Antibody binder against a Poales kinase domain: design rounds

Target, a protein kinase domain-containing protein from Poales: MSILSQARSSKGTVYWMAPEVAKAKPHGPPADIWSLGCTVLEMLTGRVPYPDMEWTYALLKIGRGIPPEIPNTLSEDARDFIMRCVQKNPDDRPSAAQLLEHPFVQRPLQH

Starting binder, an antibody Fv with heavy chain H: and light chain L:, each numbered sequentially from its first residue: VH: QVQLVETGGGLVQPGGSLRLSCEASEIKIDRQFLTWVRQAPGKGLEWVSLIFPGGITELSDSLKGRFTVSRDNSKNTMNLEMNSLRAGDTAVYYCARISFMTEFDDDVWGQGTTVTVSS VL: AIQLTQSPSSLSASVGDRVTITCQATHDIDDFLNWYQQKPGKAPKLLIYDAKNLATGVPSRFSGSGFGTTFTFTISSLQPEDIATYFCHQLFSPPKIFGPGTKVEIK

This is the structural model for those sequences.
């Protein structure tokens, strides 16, 4: 059980679900890529994905493939990383190997 | 075809208990959004409960403390345990797969099972 | 909690008539509202999902519209097989209630 699951009700894990998971459809590794993008978004903003939404409403938004809001205050590299992860179609999401090559992961920040 | 079949209805006295079961075919129940909906004679549809993939449950506030919804994956059933029954619980109870999602093909509903609470 | 009302509670119309039913929500539910048809002794049948989309296999004489708190369901030309009770159902948040229903009959 993840640390997040232990700190929250089971309903709280909904916010990181991929669209295909929310629709109770078959899913594979691309679902984890969506959840990774949501986790990175939470780490950078300090807020859960879909902030201030009741969990059943967030679930419905996710089921429609609507990604969480990505603030313009995040760096261009961070925004691009997250946007690639939270694409509606699982086949459009990058693999973990492809993400390891992304500038967000590769470049140390200067200044 | 996907089918849901309710069982366990019957005649019971006020204060009594009853267990309803919804058996699914052609689908794995642990991967479904399933609901209980009831309809009193001549009345509208009343949402009773919902169970999510992974076992999260929601129950109508007015029925908490008396009713419990659960899932038995080994029997591929969703169950509704009803306690402290009263006349107002008399209804046809439907098991249904109702999607929250915009990409619904169709709902799946059972035939319903009748619960009658009378002295 | 969200409450739903429907108007009218019942109606009588002739074959070929246009029939309109309204569902009102106490809270903004976006377009998370479905319409169901129920014939006596049968389970409900989904007709319209997400306020405006026709469910698979449903005749095109059925339609829906609305967003927010007010929703409309229409039968463009009433047929004898459309005798039923029609319910709206909100999916925005638990409790996922149904409206009280509108009974449609033929004159």
């Amino acid at each position: 059980m993840s640390i997040l699951s232990q700190a929250r009700s089971s309903k709280g894990t909904v916010y990181w679900m991929a669209p295909e998971v929310a629709k109770a459809k078959p899913h594979g590794p691309p679902a984890d890529i969506w959840s990774l993008g949501c986790t990175v978004l939470e780490m950078l903003t300090g807020r859960v994905p879909y902030p201030d939404m009741e969990w059943t409403y967030a679930l419905l938004k996710i089921g429609r493939g609507i990604p969480p809001e990505i603030p313009n205050t995040l760096s261009e590299d961070a925004r691009d990383f997250i946007m690639r992860c939270v694409q509606k179609n699982p086949d459009d999401r990058p693999s973990a190997a492809q993400l390891l090559e992304h500038p967000f992961v590769q470049r140390p920040l200067q200044h | 075809q996907v089918q849901l079949v309710e069982t366990g209805g019957g005649l019971v006295q006020p204060g009594g208990s009853l267990r309803l079961s919804c058996e699914a075919s052609e689908i794995k129940i642990d991967r479904q959004f399933l609901t209980w909906v009831r309809q009193a004679p001549g009345k509208g549809l009343e949402w009773v409960s919902l169970i999510f993939p992974g076992g999260i449950t929601e129950l109508s506030d007015s029925l908490k403390g008396r009713f419990t919804v659960s899932r038995d994956n080994s029997k591929n059933t969703m169950n509704l345990e009803m306690n402290s029954l009263r006349a107002g619980d008399t209804a046809v109870y439907y098991c249904a797969r109702i999607s929250f999602m915009t990409e619904f093909d169709d709902d799946v509903w059972g035939q319903g099972t009748t619960v009658t609470v009378s002295s | 909690a969200i409450q739903l009302t429907q108007s009218p509670s019942s109606l009588s119309a002739s074959v070929g008539d246009r029939v309109t039913i309204t569902c009102q929500a106490t809270h903004d539910i976006d377009d998370f509202l479905n319409w169901y048809q129920q014939k006596p002794g049968k389970a409900p049948k989904l007709l319209i999902y997400d306020a405006k989309n026709l469910a698979t296999g449903v005749p095109s004489r059925f339609s829906g519209s609305g967003f927010g708190t007010t929703f409309t369901f229409t039968i463009s030309s009433l047929q004898p097989e459309d005798i039923a009770t029609y319910f709206c159902h909100q999916l925005f948040s638990p409790p996922k209630i149904f409206g009280p229903g509108t009974k449609v009959e033929i004159k």

All structures and binding changes on this page are what computational models predict; none of them was observed in an experiment.

1. Threonine in place of H:Phe52, compared with the starting binder, was predicted to preserve affinity for the target. The residue sits in CDR-H2, where the phenylalanine packed against target Trp55 and Leu59. The threonine kept the contact with Trp55 but lost the one with Leu59, as might be expected of a smaller side chain. Elsewhere, H:Glu103 picked up a salt bridge with target Lys25 in the model, which may have made up for the lost packing. The mutation was not carried forward, and the starting binder remained the current lead.

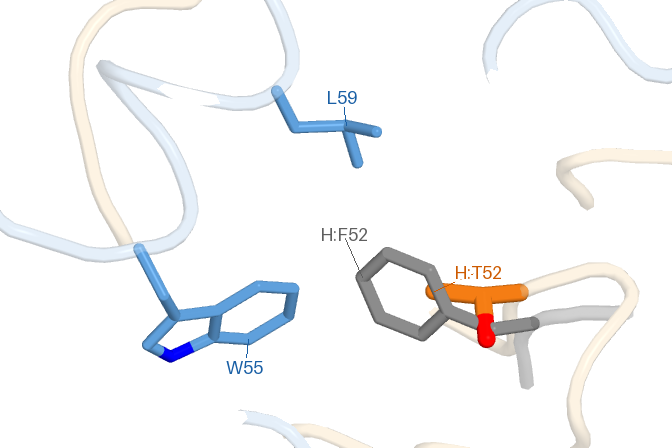
Close-up of threonine (orange) in place of H:Phe52 (gray), with target residues Trp55 and Leu59 in blue. Throughout, dashed lines are the polar contacts of just the one model drawn; the text counts only contacts that most of the models share.

2. Relative to the current lead, the combination of tyrosine in place of H:Arg31, aspartate in place of H:Thr102 and tryptophan in place of L:Leu91 was predicted not to alter the association with the target. In CDR-H1, H:Arg31 had only grazed target Ala24, while the tyrosine packed against it properly. In CDR-H3, H:Thr102 had no lasting contact with the target, and the aspartate formed a salt bridge with target Lys88. In CDR-L3, both the old leucine and the new tryptophan made only slight contact with target Leu60. H:Glu103 again gained a salt bridge with target Lys25. On paper the trio added contacts, yet no predicted gain followed, and the contacts do not explain why. The current lead stayed as it was.

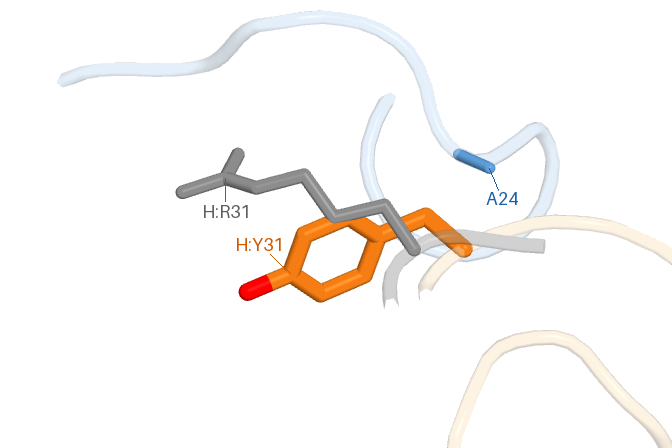
Close-up of tyrosine in place of H:Arg31, shown with target residue Ala24.

3. For phenylalanine in place of L:Asp30 together with aspartate in place of L:Ser93, the model expected binding to fall. L:Asp30, in CDR-L1, had hydrogen-bonded to target Tyr57 and packed against it. L:Ser93, in CDR-L3, had lightly touched target Glu54 and Thr56. The variant could not be placed reliably on the target, so its new contacts are unknown. One possible reason is charge: the pair removed an acid beside Tyr57 and put a new one in the neighborhood of the target's own acidic Glu54. The round does not show which mutation mattered more. Neither was kept.

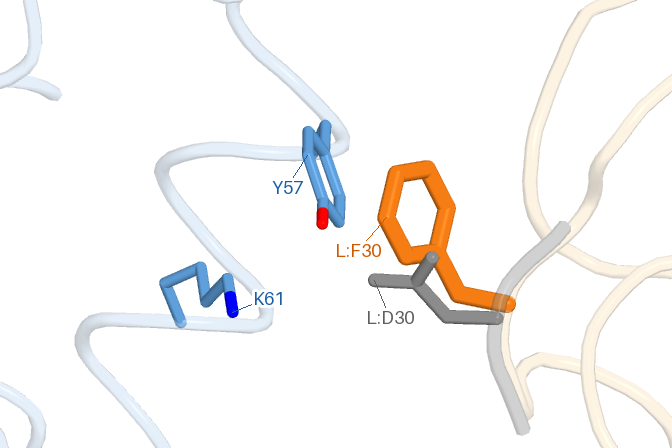
Close-up of phenylalanine in place of L:Asp30, with the variant laid onto the earlier design's pose and target residues Tyr57 and Lys61 drawn.

4. With tyrosine in place of L:Phe32, tryptophan in place of L:Asp50 and asparagine in place of L:Leu91, predicted target engagement was reduced relative to the current lead. In CDR-L1, L:Phe32 had packed against target Leu60 and Arg64. In CDR-L2, L:Asp50 had held a salt bridge with the same Arg64. L:Leu91, in CDR-L3, had made only a slight contact with Leu60. Once more the model gave no dependable placement for the variant. Tryptophan carries no charge and cannot replace the salt bridge to Arg64, which may account for part of the drop, but the three mutations were not separated. The current lead was still the starting binder.

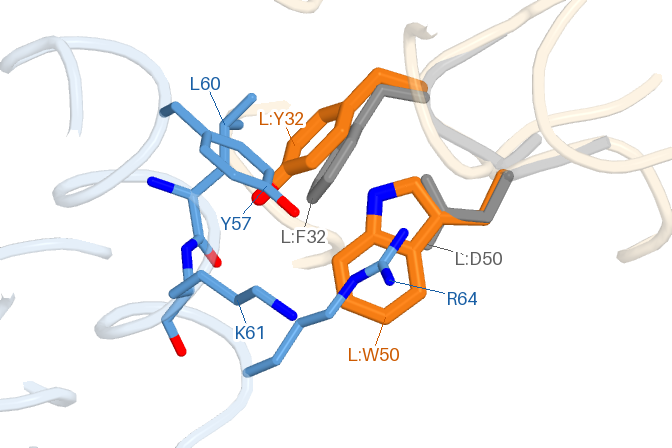
Close-up of tyrosine in place of L:Phe32 and tryptophan in place of L:Asp50, with the variant laid onto the earlier design's pose and target residues Tyr57, Leu60, Lys61 and Arg64 drawn.

5. Carrying phenylalanine in place of H:Met101 and methionine in place of L:Phe92, the binder was predicted to form a stronger interaction with the target than the current lead did. In CDR-H3, H:Met101 had packed against target Lys23, Leu59 and Gly63. The phenylalanine kept all three and added Ala22 and Leu60. In CDR-L3, the methionine still packed against target Tyr57, as L:Phe92 had, and its backbone gained a hydrogen bond to target Thr56. The broader packing at H:101 is a plausible source of the improvement, since a large aromatic side chain suits a mostly nonpolar patch, but the two mutations came together and the credit cannot be divided. Both were carried forward in the new current lead.

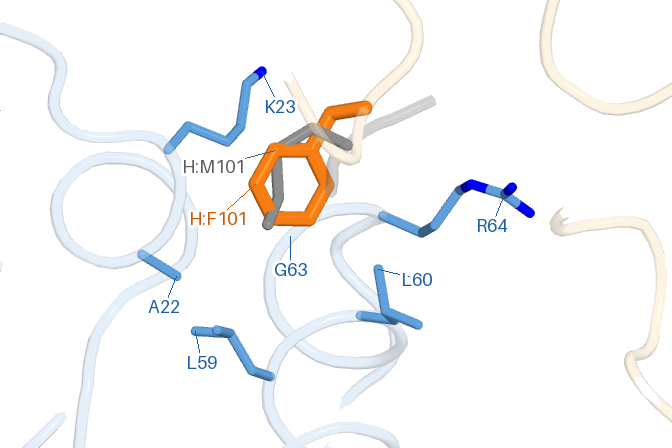
Close-up of phenylalanine in place of H:Met101, with target residues Ala22, Lys23, Leu59, Leu60, Gly63 and Arg64 drawn.

6. Serine in place of H:Glu103 together with glycine in place of L:Asp30, compared with the current lead, was predicted to reduce affinity for the target. H:Glu103, in CDR-H3, had formed salt bridges with target Lys23 and Lys25 and packed against Lys23. L:Asp30, in CDR-L1, had hydrogen-bonded to target Tyr57 and packed against it. The variant's pose was too uncertain to read any replacement contacts. Both mutations removed a negative charge, and serine cannot form salt bridges with the two lysines, so lost charge pairing is a reasonable inference. How much each position contributed stays open. Neither mutation was kept.

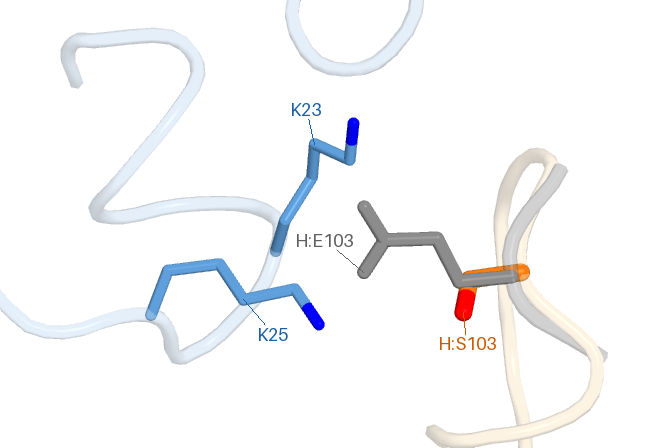
Close-up of serine in place of H:Glu103, with target residues Lys23 and Lys25 drawn.

7. Relative to the current lead, lysine in place of H:Phe101, asparagine in place of L:Phe32 and leucine in place of L:Asp50 were predicted, as a set, to weaken the association with the target by a large margin. H:Phe101 had packed against target Ala22, Lys23, Leu59, Leu60 and Gly63. L:Phe32 had packed against target Tyr57, Leu60 and Arg64, and L:Asp50 had held its salt bridge with Arg64. The model offered no trustworthy pose for the variant. The set exchanged two aromatic side chains for polar ones and gave up an acid facing an arginine, a poor match on simple chemical grounds, though the share of each mutation is unknown. The current lead from round 5 stood.

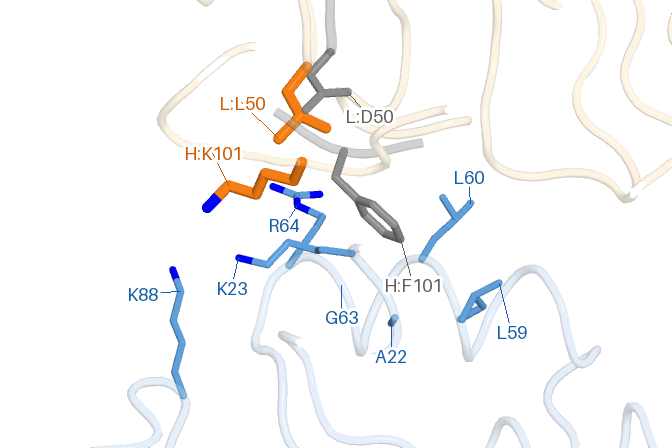
Close-up of lysine in place of H:Phe101 and leucine in place of L:Asp50, with target residues Ala22, Lys23, Leu59, Leu60, Gly63, Arg64 and Lys88 drawn.

8. For histidine in place of H:Pro53, the model expected binding to rise. In CDR-H2, the proline had packed against target Ala24, whereas the histidine packed against target Met17. Other residues changed partners as well: H:Arg31 now packed against Ala24 and its side chain hydrogen-bonded to the backbone of target Lys25, while H:Leu50 packed against target Trp55. This was a single mutation, so the predicted gain belongs to it, perhaps through these added contacts around it as much as through its own. Histidine at H:53 was carried forward, giving a new current lead.

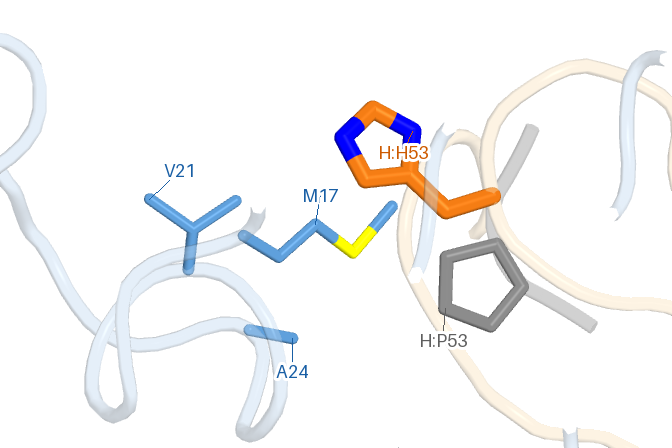
Close-up of histidine in place of H:Pro53, with target residues Met17, Val21 and Ala24 drawn.

9. With valine in place of H:Arg31, predicted target engagement was comparable to that of the current lead. The arginine, in CDR-H1, had packed against target Ala24 and used its side chain to hydrogen-bond to the backbone of target Lys25. Valine cannot make that hydrogen bond from its side chain, and it kept only a faint contact with Ala24. Around it, H:Phe52 lost target Val14, H:His53 lost Met17 and H:Phe101 lost Leu60, while H:Glu103 gained packing against Lys23. With so much lost for no predicted cost, the arginine's contacts probably count for little in the model. The arginine stayed in the current lead.

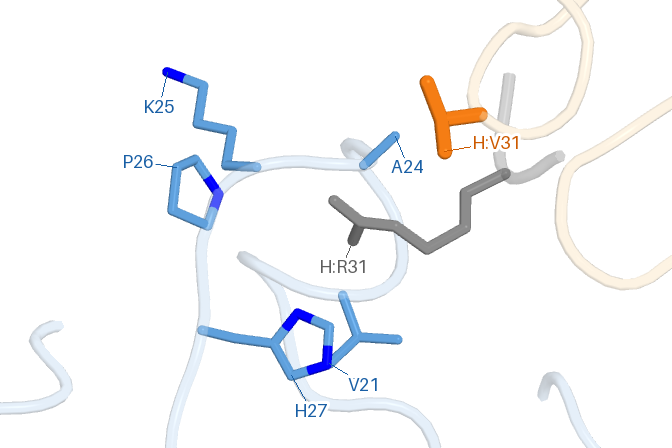
Close-up of valine in place of H:Arg31, with target residues Val21, Ala24, Lys25, Pro26 and His27 drawn.

10. Carrying leucine in place of H:Phe33, glutamate in place of L:Asp30 and serine in place of L:Lys96, the binder was predicted to interact more strongly with the target than the current lead. In CDR-H1, H:Phe33 had packed against target Trp55 and Leu59, and the leucine only skimmed Leu59. In CDR-L1, the glutamate kept everything the aspartate had: the hydrogen bond to target Tyr57, the packing against it and a salt bridge with target Lys61. In CDR-L3, L:Lys96 had packed against target Thr56, and the serine made no lasting contact. L:Phe32 gained packing against Lys61, while H:Phe100 lost Leu59. On balance the visible contacts thinned out, so they do not explain the predicted gain, and no single mutation can be credited. All three were carried forward.

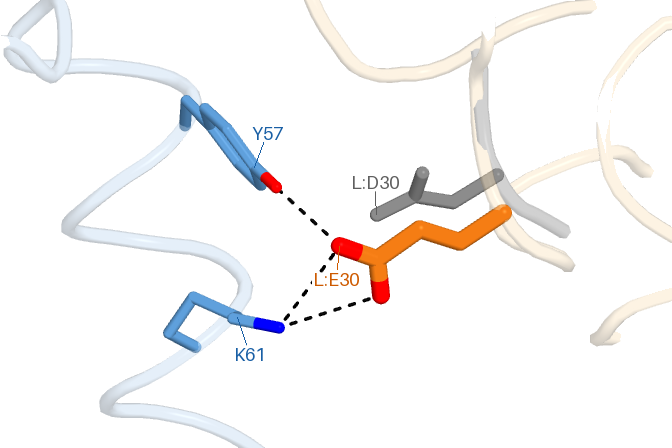
Close-up of glutamate in place of L:Asp30, with target residues Tyr57 and Lys61 drawn.

11. Valine in place of H:Phe100, compared with the current lead, was predicted to preserve affinity for the target. The phenylalanine, in CDR-H3, had packed against target Leu60. The smaller valine made no lasting contact, and L:Phe32 also lost its packing against target Lys61. That suggests the H:Phe100 contact adds little in the model. The phenylalanine remained in the current lead.

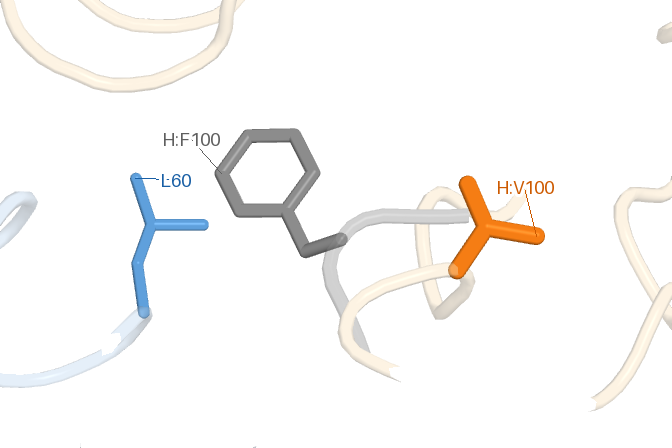
Close-up of valine in place of H:Phe100, with target residue Leu60 drawn.

12. Relative to the current lead, methionine in place of L:Ser96 was predicted to strengthen the association with the target. The serine, in CDR-L3, had made no lasting contact, while the methionine packed against target Thr56. A longer, nonpolar side chain probably fills space there that serine left empty. The model also brought H:Glu58 near target Glu54, a pairing of like charges that would not be expected to help. As a single mutation, the methionine can be credited with the predicted gain, and it was carried forward in the new current lead.

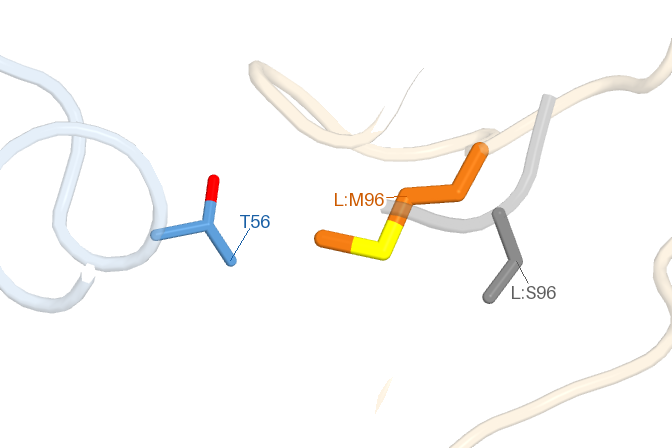
Close-up of methionine in place of L:Ser96, with target residue Thr56 drawn.

13. For serine in place of H:Asp30 together with isoleucine in place of H:Gly54, the model expected binding to fall. H:30, in CDR-H1, had no lasting contact with the target before or after. H:Gly54, in CDR-H2, had just touched target Ser10, and the isoleucine packed against target Met17 instead. Its neighbors lost ground: H:Phe52 and H:His53 both gave up Met17, H:Leu50 gave up Trp55, and H:His53 turned to Ala24. The bulkier isoleucine may have crowded them out, although the serine was never tested apart from it. The current lead did not change.

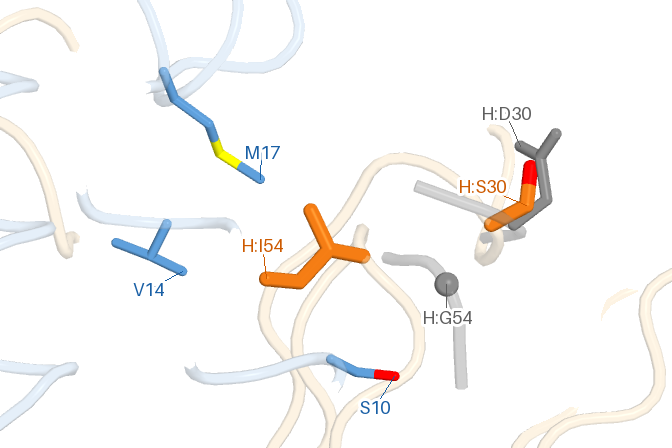
Close-up of isoleucine in place of H:Gly54 and serine in place of H:Asp30, with the old binder laid onto the new pose and target residues Ser10, Val14 and Met17 drawn.

14. With glutamine in place of L:Phe32, predicted target engagement was greatly reduced relative to the current lead. The phenylalanine, in CDR-L1, had packed against target Tyr57, Leu60, Lys61 and Arg64. The glutamine kept Tyr57 and Leu60 but lost Lys61 and Arg64. Small gains elsewhere, H:Glu58 against Lys11 and H:Phe101 against Ala22, did not offset this. Glutamine is polar and has no aromatic ring, which probably suits this spot poorly. Here the mutation stood alone, so the large predicted loss can be assigned to L:32. The phenylalanine was retained.

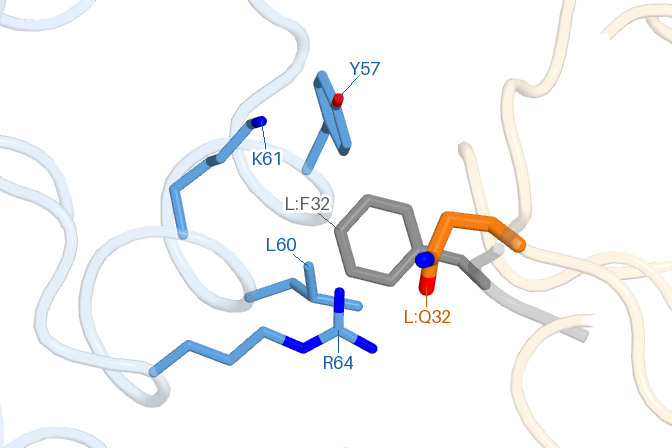
Close-up of glutamine in place of L:Phe32, with target residues Tyr57, Leu60, Lys61 and Arg64 drawn.

15. Carrying leucine in place of H:Phe100, the binder was predicted to form an interaction with the target that matched that of the current lead. Both side chains, in CDR-H3, packed against target Leu60. Leucine is also nonpolar, so an even exchange is unsurprising. The current lead kept its phenylalanine.

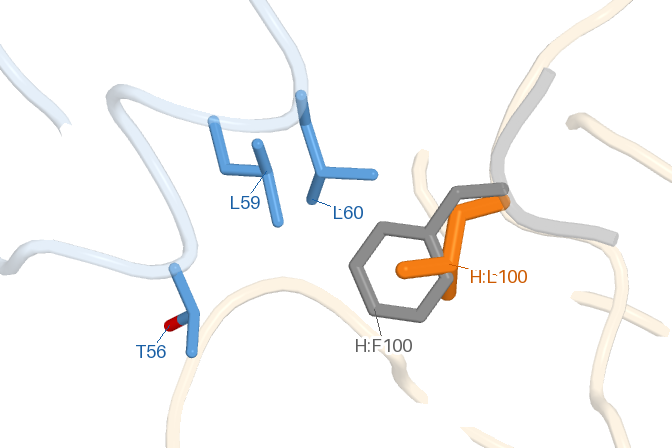
Close-up of leucine in place of H:Phe100, with target residues Thr56, Leu59 and Leu60 drawn.

16. Glutamate in place of H:Thr57 together with asparagine in place of L:Glu30, compared with the current lead, was predicted to reduce affinity for the target. At H:57, in CDR-H2, old and new side chains alike made only marginal contact with target Lys11. At L:30, in CDR-L1, the asparagine kept the hydrogen bond to target Tyr57 but lost the packing against it and the salt bridge with target Lys61. L:Phe32 also lost Lys61, while H:Glu58 gained packing against Lys11. Asparagine is neutral, so the missing charge pair is a likely contributor, though the two mutations were not separated. Neither was carried forward.

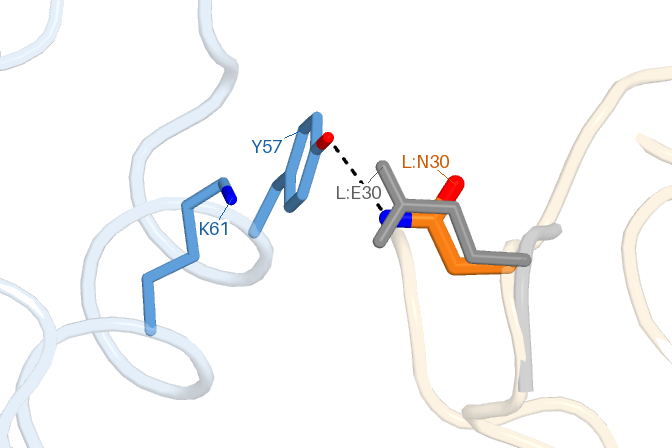
Close-up of asparagine in place of L:Glu30, with target residues Tyr57 and Lys61 drawn.

The overall best design is therefore the lead set in round 12, predicted to bind far better than the starting binder. It carries H:Leu33, H:His53, H:Phe101, L:Glu30, L:Met92 and L:Met96.

Final design, heavy and light chains: VH: QVQLVETGGGLVQPGGSLRLSCEASEIKIDRQLLTWVRQAPGKGLEWVSLIFHGGITELSDSLKGRFTVSRDNSKNTMNLEMNSLRAGDTAVYYCARISFFTEFDDDVWGQGTTVTVSS VL: AIQLTQSPSSLSASVGDRVTITCQATHDIEDFLNWYQQKPGKAPKLLIYDAKNLATGVPSRFSGSGFGTTFTFTISSLQPEDIATYFCHQLMSPPMIFGPGTKVEIK

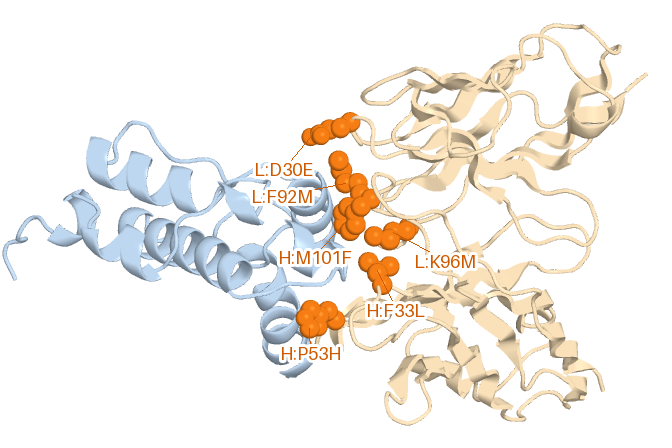
The whole final complex, with the target in pale blue, the binder in pale orange and the side chains that differ from the start as orange spheres.

What this target wants from a binder, as far as the predictions go, is nonpolar bulk flanked by negative charge. The clearest position is L:32, where the predictions favor phenylalanine against target Tyr57, Leu60, Lys61 and Arg64. Glutamine alone was very costly there, and asparagine and tyrosine appeared only in combinations that lost. At L:96, methionine against Thr56 was favored over serine in a direct test. At H:53, histidine was favored over proline, also on its own. At H:101, a large aromatic side chain looks suitable and lysine looks unwise beside target Lys23, but both were tried only alongside other mutations.

The target's basic residues appear to call for acids: L:30 facing Lys61, L:50 facing Arg64 and H:103 facing Lys23. Every replacement that removed one of these charges fell in a losing round, yet always with another mutation, so the individual costs are uncertain. At L:30, glutamate kept the aspartate's contacts and was part of a winning combination.

Other positions look forgiving. H:100 accepted valine or leucine, H:31 accepted valine, and H:52 accepted threonine in the starting binder, all without a predicted change. The predictions advise caution with bulk at H:54 and with extra acid near target Glu54, though neither was isolated. Contacts alone are an imperfect guide: round 2 added several for no predicted gain, and round 10 improved while losing some.